The target is a bacterial cupin type-2 domain-containing protein.

Target sequence: MAASQQDLPDDWHRPLRHVRADELSADTGQTAGMTRREAVSAQTVGAQRLWMGQTHVAPHTGSGDHHHGDSETAIHVLRGHPEFVFAEGGVEVRLATGPGDYVFVPPFTPHREENPHDDEAVVVIARSSQEAIVVNLPGLLPEGHGADD

Starting minibinder sequence: QLPPFTPEELRRARRLVERAVRYYYRYFRSQGYSSERGLELLLRYLRADPRMRRFLQAFGGREFVRELWRRLERQ

Modelled complex:
Amino acid sequence: MAASQQDLPDDWHRPLRHVRADELSADTGQTAGMTRREAVSAQTVGAQRLWMGQTHVAPHTGSGDHHHGDSETAIHVLRGHPEFVFAEGGVEVRLATGPGDYVFVPPFTPHREENPHDDEAVVVIARSSQEAIVVNLPGLLPEGHGADD
Amino acid sequence: QLPPFTPEELRRARRLVERAVRYYYRYFRSQGYSSERGLELLLRYLRADPRMRRFLQAFGGREFVRELWRRLERQ
């Protein structure tokens, strides 16, 4: 979108920036059923590497299989019981989480997230890039695994 | 049509692709895919990212990926 209204303001040089919980910015990419708001980013506080925000995941909502390119992603569960699906040992593994839990998604790691419950899930997301990298994949374990070489 | 890479863009793209290839080699081989199928899936997954797809469309991009895969197989 257009350049931030916060082009390096007069207080840019302050050693610490405070973003209040009611000041989170919705000026970011959105996914159906997942409302994301920025807290710490280039746009909000002039961050160069870190991005941090909060995502509200509607009941019975999930992503497709994807990864985040070369960005590292950390997730902290504030509310709800979101589930994360990834592949290990040739099968899909489903990881159930709850409030207080942390999840780390390494670069290029295929996964998806789901909220299969009747309650909203809320997560804090931190990532190592300002760009929201979402690379949609044909699957976690496409056909043909287990074939002999 | 995608524009040609500048030299700096090409260097960055090669590093990114190389990291991805090394990860997907381990990912697909540890999940039980054959070498041939793993390489096929790697190329498909790289094409899912526009920046890597651009590299693959450049002259020699696909061969760079295939050669790196072969090198990893020969370890």
């Amino acid at each position: 979108m257009a350049a931030s209204q916060q082009d390096l303001p007069d207080d840019w040089h302050r050693p610490l920036r405070h973003v209040r919980a009611d000041e989170l910015s919705a000026d970011t990419g959105q996914t159906a059923g997942m409302t994301r708001r920025e807290a710490v980013s280039a746009q909000t506080v002039g961050a160069q590497r870190l991005w941090m925000g909060q995502t509200h995941v509607a009941p019975h909502t999930g992503s497709g299989d994807h990864h985040h390119g070369d960005s590292e992603t950390a997730i902290h569960v504030l509310r709800g019981h979101p589930e994360f699906v990834f592949a290990e040992g040739g099968v899909e593994v489903r990881l159930a989480t709850g409030p207080g839990d942390y999840v780390f998604v390494p670069p290029f790691t295929p996964h998806r997230e789901e909220n299969p419950h009747d309650d909203e899930a809320v997560v804090v997301i931190a990532r190592s890039s300002q760009e929201a990298i979402v690379v949609n994949l044909p699957g976690l374990l496409p056909e043909g695994h287990g074939a002999d070489d | 049509q995608l524009p040609p890479f500048t030299p700096e863009e090409l260097r960055r793209a090669r590093r990114l692709v190389e990291r991805a290839v090394r990860y997907y080699y381990r990912y697909f081989r540890s999940q039980g895919y054959s070498s041939e199928r793993g390489l096929e899936l790697l190329l498909r997954y790289l094409r899912a990212d526009p920046r890597m797809r651009r590299f693959l469309q450049a002259f020699g991009g696909r061969e760079f990926v295939r050669e790196l895969w072969r090198r990893l197989e020969r370890q």

Every structure and binding outcome described here comes from computation, not measurement.

## Variant 1

Checked in silico, L16R+R19H+S34T+Y45M looks like a large downgrade. No reliable bound structure emerges. In the starting baseline, the binder's L16 packs against target D70 and F108, R19 forms a salt bridge with D70, and Y45 rests on target L137, P138 and P142. Mostly neutral histidine and non-aromatic methionine may be poor stand-ins. S34 is peripheral.

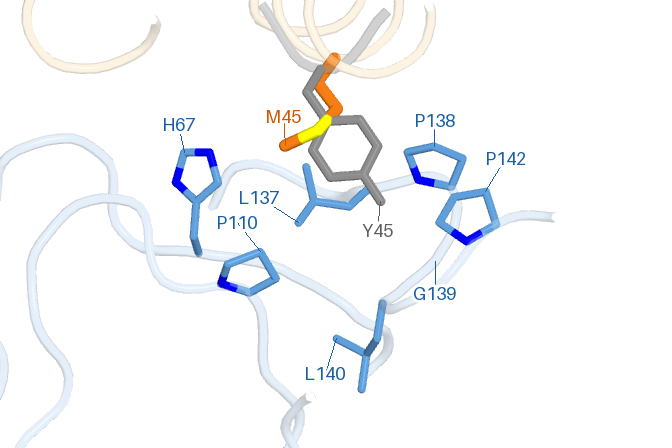
Y45M overlaid on the baseline pose near target L137, P138 and P142, with the old side chain gray, the new one orange and target residues blue. Here and below, any dashes link polar atoms that lie close in one sampled model; only those that persist from model to model count as bonds in the text.

## Variant 2

The G32S+Y45P variant's predicted affinity falls steeply. The model cannot place it confidently. Proline removes Y45's ring and its hydrogen bond to the target G139 backbone, and probably disrupts the binder's second helix. Serine may also constrain the binder loop, where G32 bonds backbone to backbone with target G146.

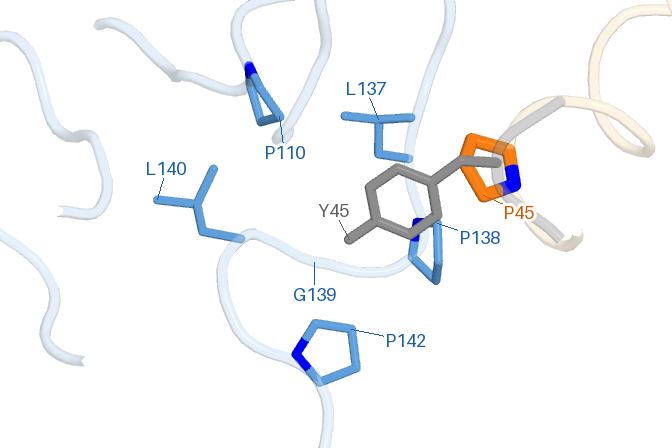
Y45P overlaid on the baseline pose near target L137, P138, G139 and P142.

## Variant 3

Y27N+G32N+R37L+D49S is expected to weaken binding greatly. Its placement is uncertain. The binder's Y27, on the first helix, normally packs against target A87 and P110 and hydrogen-bonds to the L140 backbone, a span probably beyond asparagine. The other mutations alter contacts with target G146, E143 and V135, so the cause is unresolved.

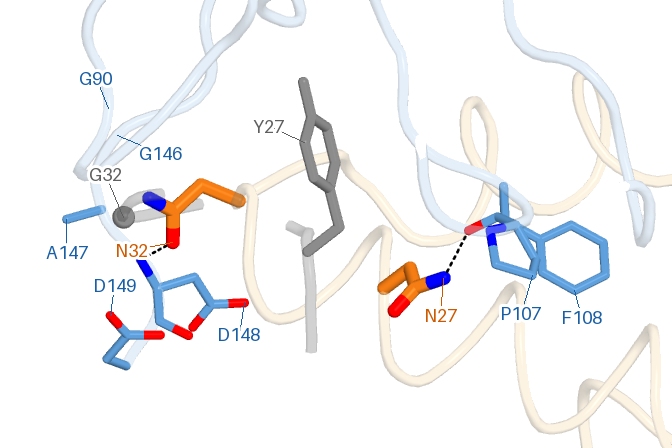
Y27N and G32N with target G90, P107, F108 and G146 to D149.

## Variant 4

In silico, Y33K+L41Y looks much worse than the baseline. No dependable complex forms. The binder's loop residue Y33 lies against target L141, P142, G144 and H145, a surface that flexible, charged lysine would likely cover poorly. Tyrosine at binder position 41 may also crowd P142.

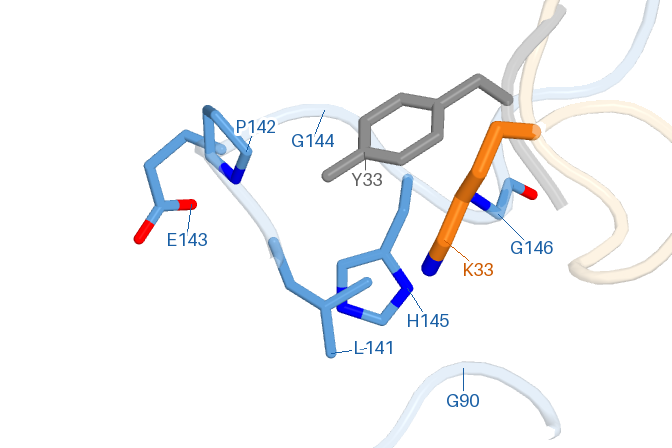
Y33K overlaid on the baseline pose near target L141 to H145.

## Variant 5

For Y27R+S34R, computed affinity drops sharply. The binding mode is unresolved. Binder S34 only grazes target D149, so suspicion falls on Y27R, which would put a charge against the nonpolar target residues A87 and P110.

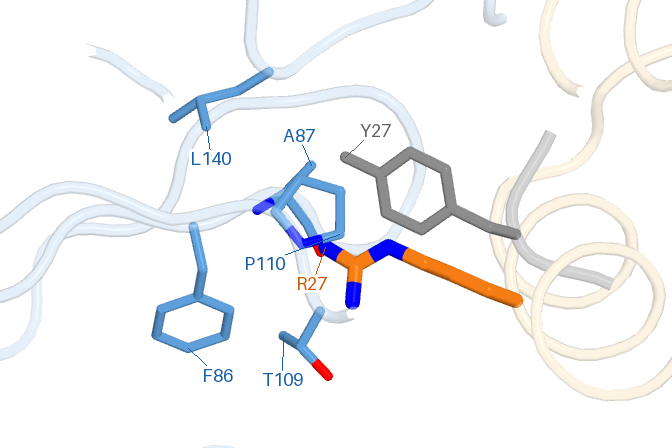
Y27R with target F86, A87, P110 and L140.

## Variant 6

R37A+M52E is predicted to impair binding severely. No convincing complex results. Alanine cannot make R37's hydrogen bond to the target E143 backbone. On the binder's third helix, glutamate replaces a methionine that packs against target F108, and a carboxylate is generally a poor partner for an aromatic face.

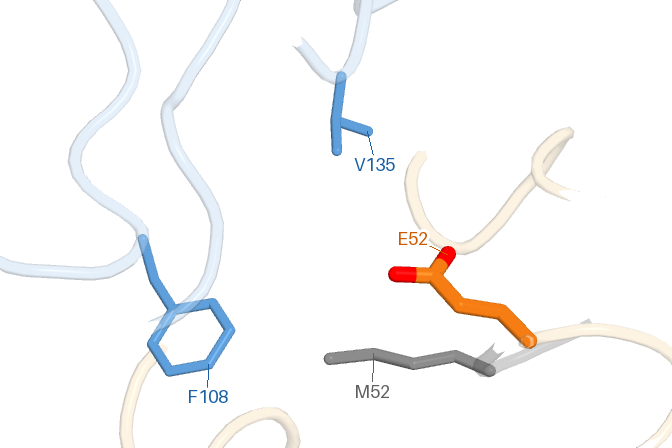
M52E overlaid on the baseline pose near target F108 and V135.

## Variant 7

Checked in silico, L16I+R37A+Y45W+A48L looks like a large upgrade. All four mutations enter the baseline.

On the binder's second helix, W45 gives up the bond to target G139 but keeps L137, P138 and P142 and also reaches P110. L48 packs against target L137, where alanine only brushed V135 and N136. Broader hydrophobic coverage plausibly outweighs the losses: binder I16 retains target D70 but not F108, A37 drops the E143 bond, and R44 leaves P138. No mutation is isolated, but R37A is tolerated here, which points toward M52E as the trouble in variant 6.

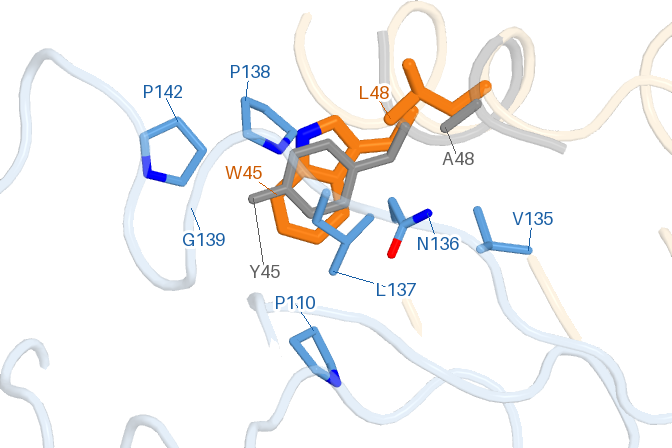
Y45W and A48L with target P110, L137, P138 and P142.

## Variant 8

The A20V+Y27N+L41S+D49A variant's modelled affinity is far lower. It has no trustworthy bound structure. The binder again loses Y27's ring, while serine strips the nonpolar side chain that position 41 sets against target P142. Its contacts with target F108 and V135, through positions 20 and 49, may also suffer.

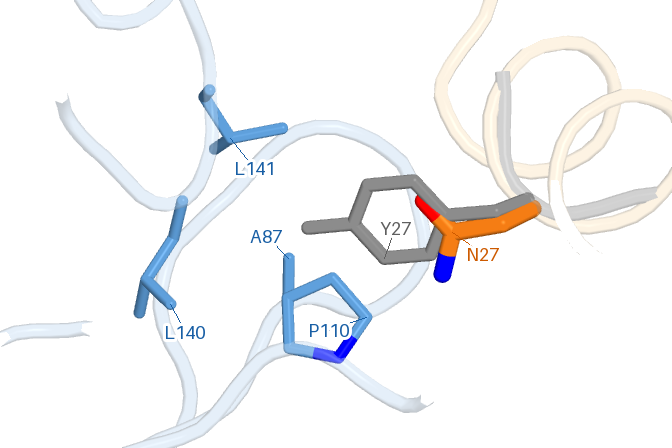
Y27N overlaid on the baseline pose near target A87, P110, L140 and L141.

## Variant 9

R12Y+Q31N is expected to improve binding. Both mutations are carried forward.

At the end of the binder's first helix, Q31 hydrogen-bonds to the backbone of target A87, G89 and G90. N31 shifts these bonds to E88, G89 and G90, and binder Y33 gains packing against target L141. The shorter amide may fit this turn better. Binder Y12 has no persistent target contact, though an indirect contribution remains possible.

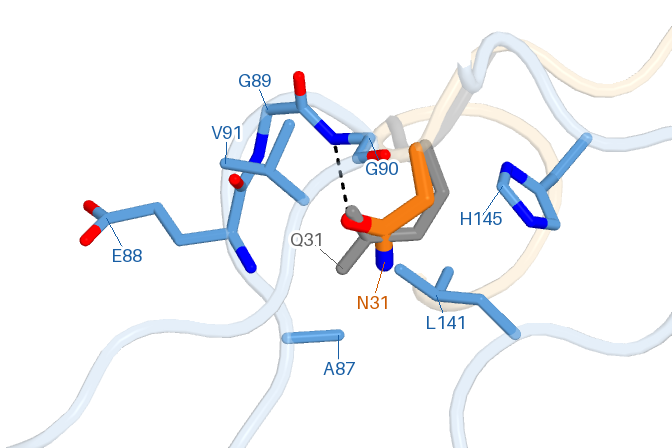
Q31N with target A87 to G90 and L141.

## Variant 10

Tested in silico, R19K+Y27Q+N31S+L48Q looks like a major downgrade. The model finds no clear placement. On the binder, serine probably cannot reproduce N31's bonds to the target backbone, and the glutamines put polar groups against target P110 and L137. Lysine at least keeps the positive charge facing target D70.

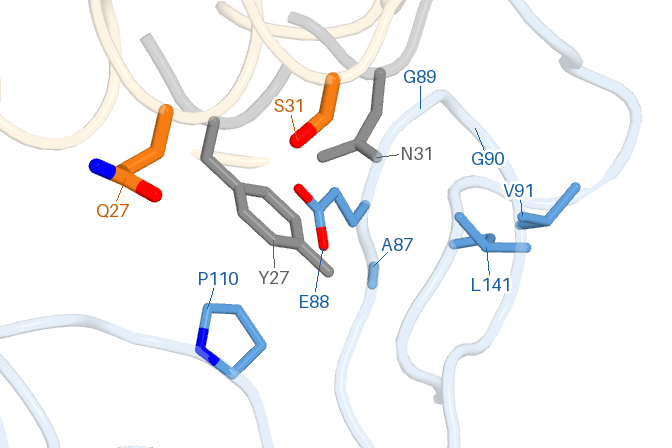
N31S and Y27Q with target A87 to G90, P110 and L141.

## Variant 11

With Y23M+Y24Q+G32Y+W45I, predicted affinity decreases greatly. The complex is too uncertain to read. The binder loses rings that meet target P107 and F108 (Y23), H67 (Y24), and P110, L137 and P142 (W45), while a bulky one replaces its loop glycine. Either poorer packing or loop strain could be responsible.

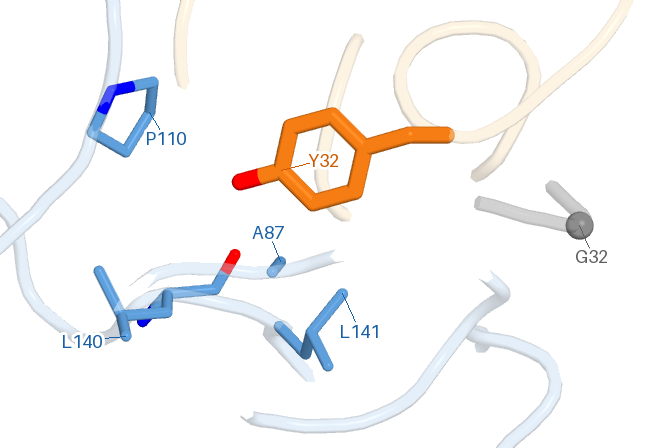
G32Y overlaid on the baseline pose near target A87, P110, L140 and L141.

## Variant 12

Y23M+Y24F is expected to strengthen binding. The pair joins the baseline.

The binder's F24 loses tyrosine's hydrogen bond to target H67 but still packs there and now touches F108. M23 keeps target F108 and releases P107, while binder R19 gains contact with both. Nonpolar enclosure of F108 seems to matter more than the lost bond. Y23M alone is therefore unlikely to explain variant 11.

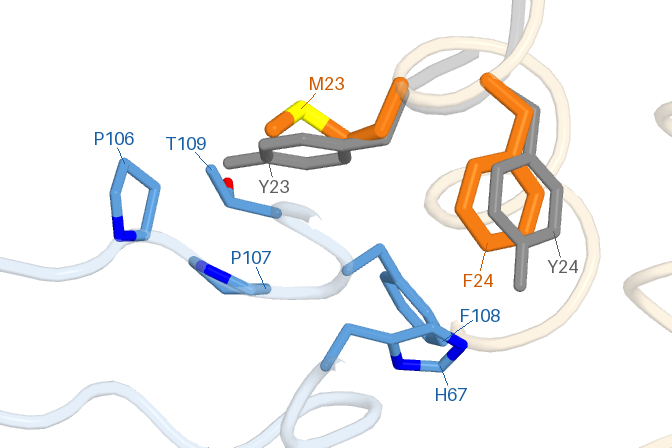
Y23M and Y24F with target H67, P107 and F108.

## Variant 13

Checked computationally, N31F+E40D looks like a large downgrade. Binder F31 packs along target A87 to G90 and L141, but cannot make asparagine's side-chain hydrogen bonds, and binder Y33 loses L141. Position 40 has no lasting target contact either way, suggesting that the target's turn needs a polar partner more than added bulk.

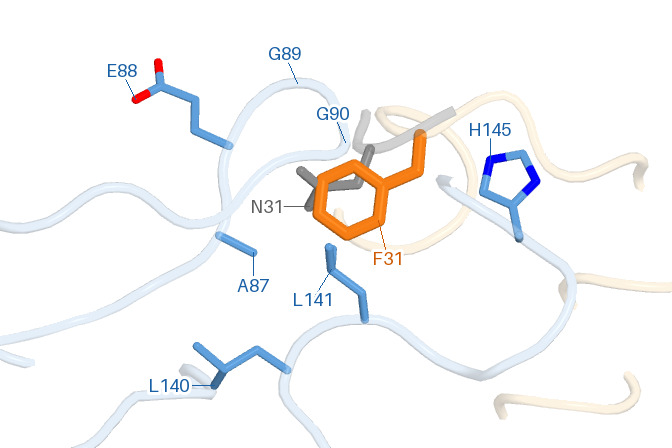
N31F with target A87 to G90 and L141.

## Variant 14

The L41K+R51M variant's predicted affinity is about the same. The baseline stays. Binder K41 still packs against target P142 and adds a hydrogen bond to the E143 backbone, while M51 forfeits the salt bridge with target E131. The effects may cancel, or both may be small.

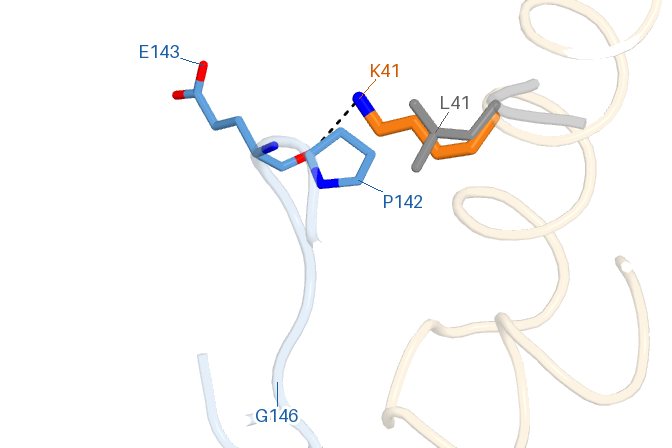
L41K with target P142, E143 and G146.

## Variant 15

Y12H+R19A+Y27E+E40N is expected to weaken binding substantially. The binder adopts a different pose, with E27 against target N136, H12 bonded to target E143, and A19 and N40 making no stable contact. Losing both R19's salt bridge to target D70 and Y27's packing on P110 plausibly unseats the first helix.

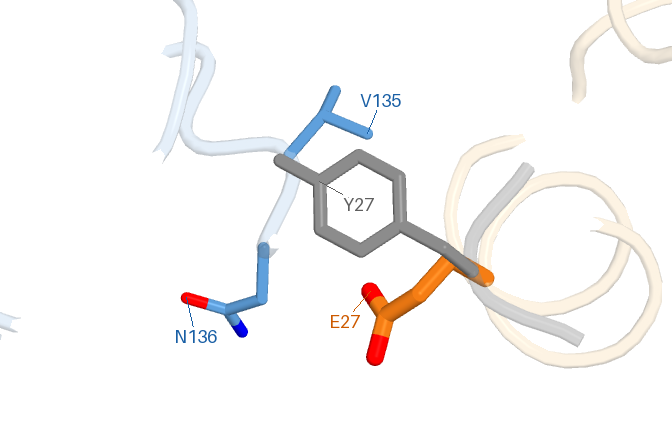
Y27E with target V135 and N136, with the old binder overlaid on the new pose.

## Variant 16

In silico, M23K+Y27L+N31F+Y33K looks like a steep step down. No credible bound structure appears. The lysines bring charge toward target F108 and L141, while binder L27 and F31 lack the groups that bond to the target backbone. With so much changed, it is unclear whether a purely hydrophobic residue could serve at position 27.

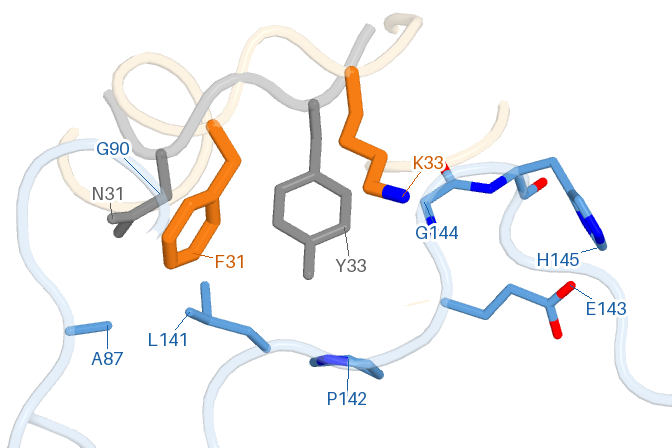
N31F and Y33K overlaid on the baseline pose near target A87, G90, L141 and P142.

## Variant 17

The F24W+N31Q+L41Y+W45Y variant's computed affinity decreases markedly. Reverting to Y45 trades target P110 for P138, and Q31 restores the earlier bonding pattern, while binder Y33 loses target L141. Binder W24 reaches P110 and Y41 keeps P142. Contacts remain plentiful and do not fully explain the drop, though the result fits a preference for N31 and W45.

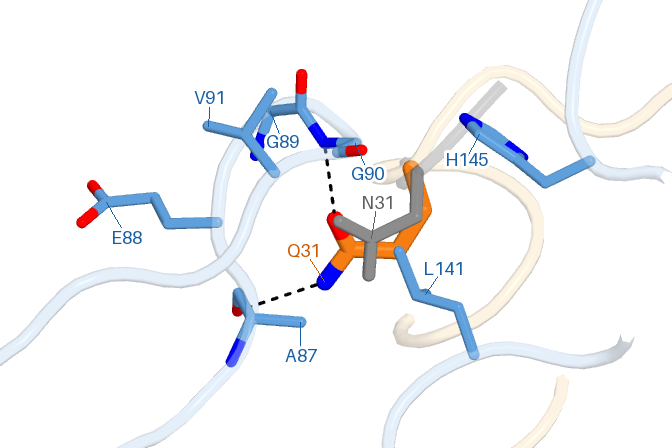
N31Q with target A87 to G90, L141 and H145.

## Variant 18

A20L+R51F is expected to weaken binding. Binder L20 still touches target F108, but R19 and M52 lose it, as though the larger side chain pushes them away. F51 gives up the salt bridge to target E131. That bridge is also absent in variant 14 with no net cost, making crowding at position 20 the likelier cause.

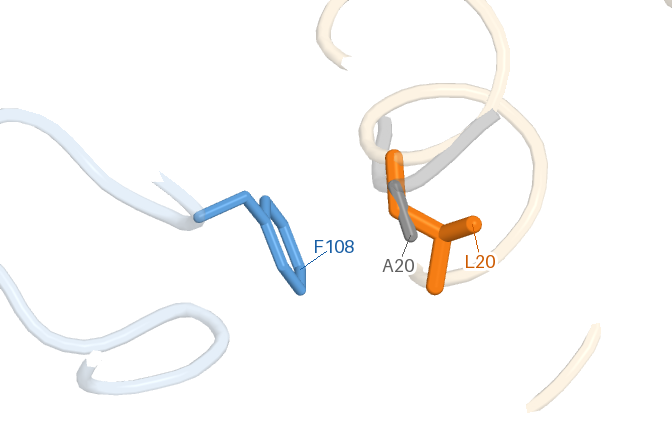
A20L with target F108.

## Variant 19

Checked in silico, A20V+A37Y+L41F+W45L looks like a large downgrade. Binder L45 touches target L137 and P138 but no longer P110 or P142. Binder F41 adds P138, and Y37 bonds to the target E143 backbone, apparently without compensating. V20 keeps target F108, yet binder F24, L48 and D49 lose F108, L137 and V135 respectively, suggesting looser packing on both hydrophobic patches.

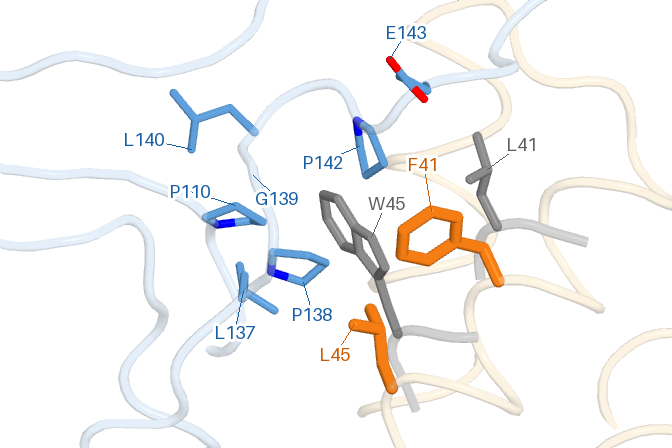
W45L and L41F with target P110, L137, P138 and P142.

## The resulting design

The best design is variant 12, carrying R12Y+L16I+Y23M+Y24F+Q31N+R37A+Y45W+A48L. It is predicted to bind far better than the starting design, with a confidently modelled interface.

Final sequence: QLPPFTPEELRYARRIVERAVRMFYRYFRSNGYSSEAGLELLLRWLRLDPRMRRFLQAFGGREFVRELWRRLERQ

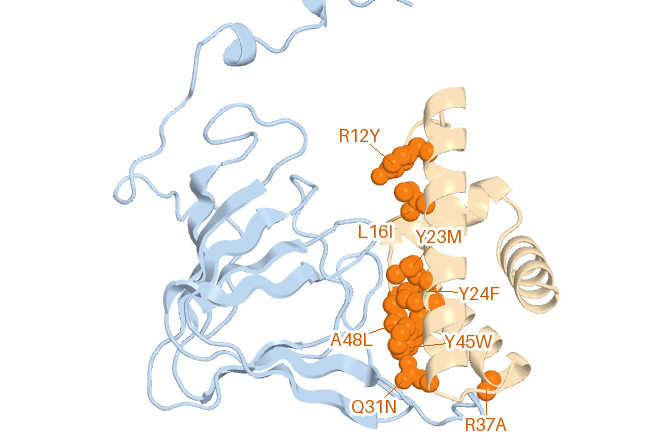
The whole final complex, with the target pale blue, the binder pale orange and side chains that differ from the start as orange spheres.

## What the target wants from a binder

The predictions favor nonpolar coverage of two target patches. Around target F108, they favor a small binder residue at 20, methionines at 23 and 52, and phenylalanine at 24, with R19 pairing with nearby target D70. Across target P110, L137 and P142, they favor a broad tryptophan at binder position 45, supported by leucine at 48.

They also favor side chains that bond to the target backbone: binder Y27 to L140, Y33 to P142, and the short amide of N31 to E88, G89 and G90. Every variant replacing Y27, G32 or Y33 fares far worse in the models, although always with other mutations present. The binder's R37 appears dispensable, and L41 and R51 can be exchanged together for lysine and methionine.

The predictions argue against charge facing the nonpolar patches, extra bulk at binder position 20, non-aromatic residues at 45 and a hydrophobic ring at 31.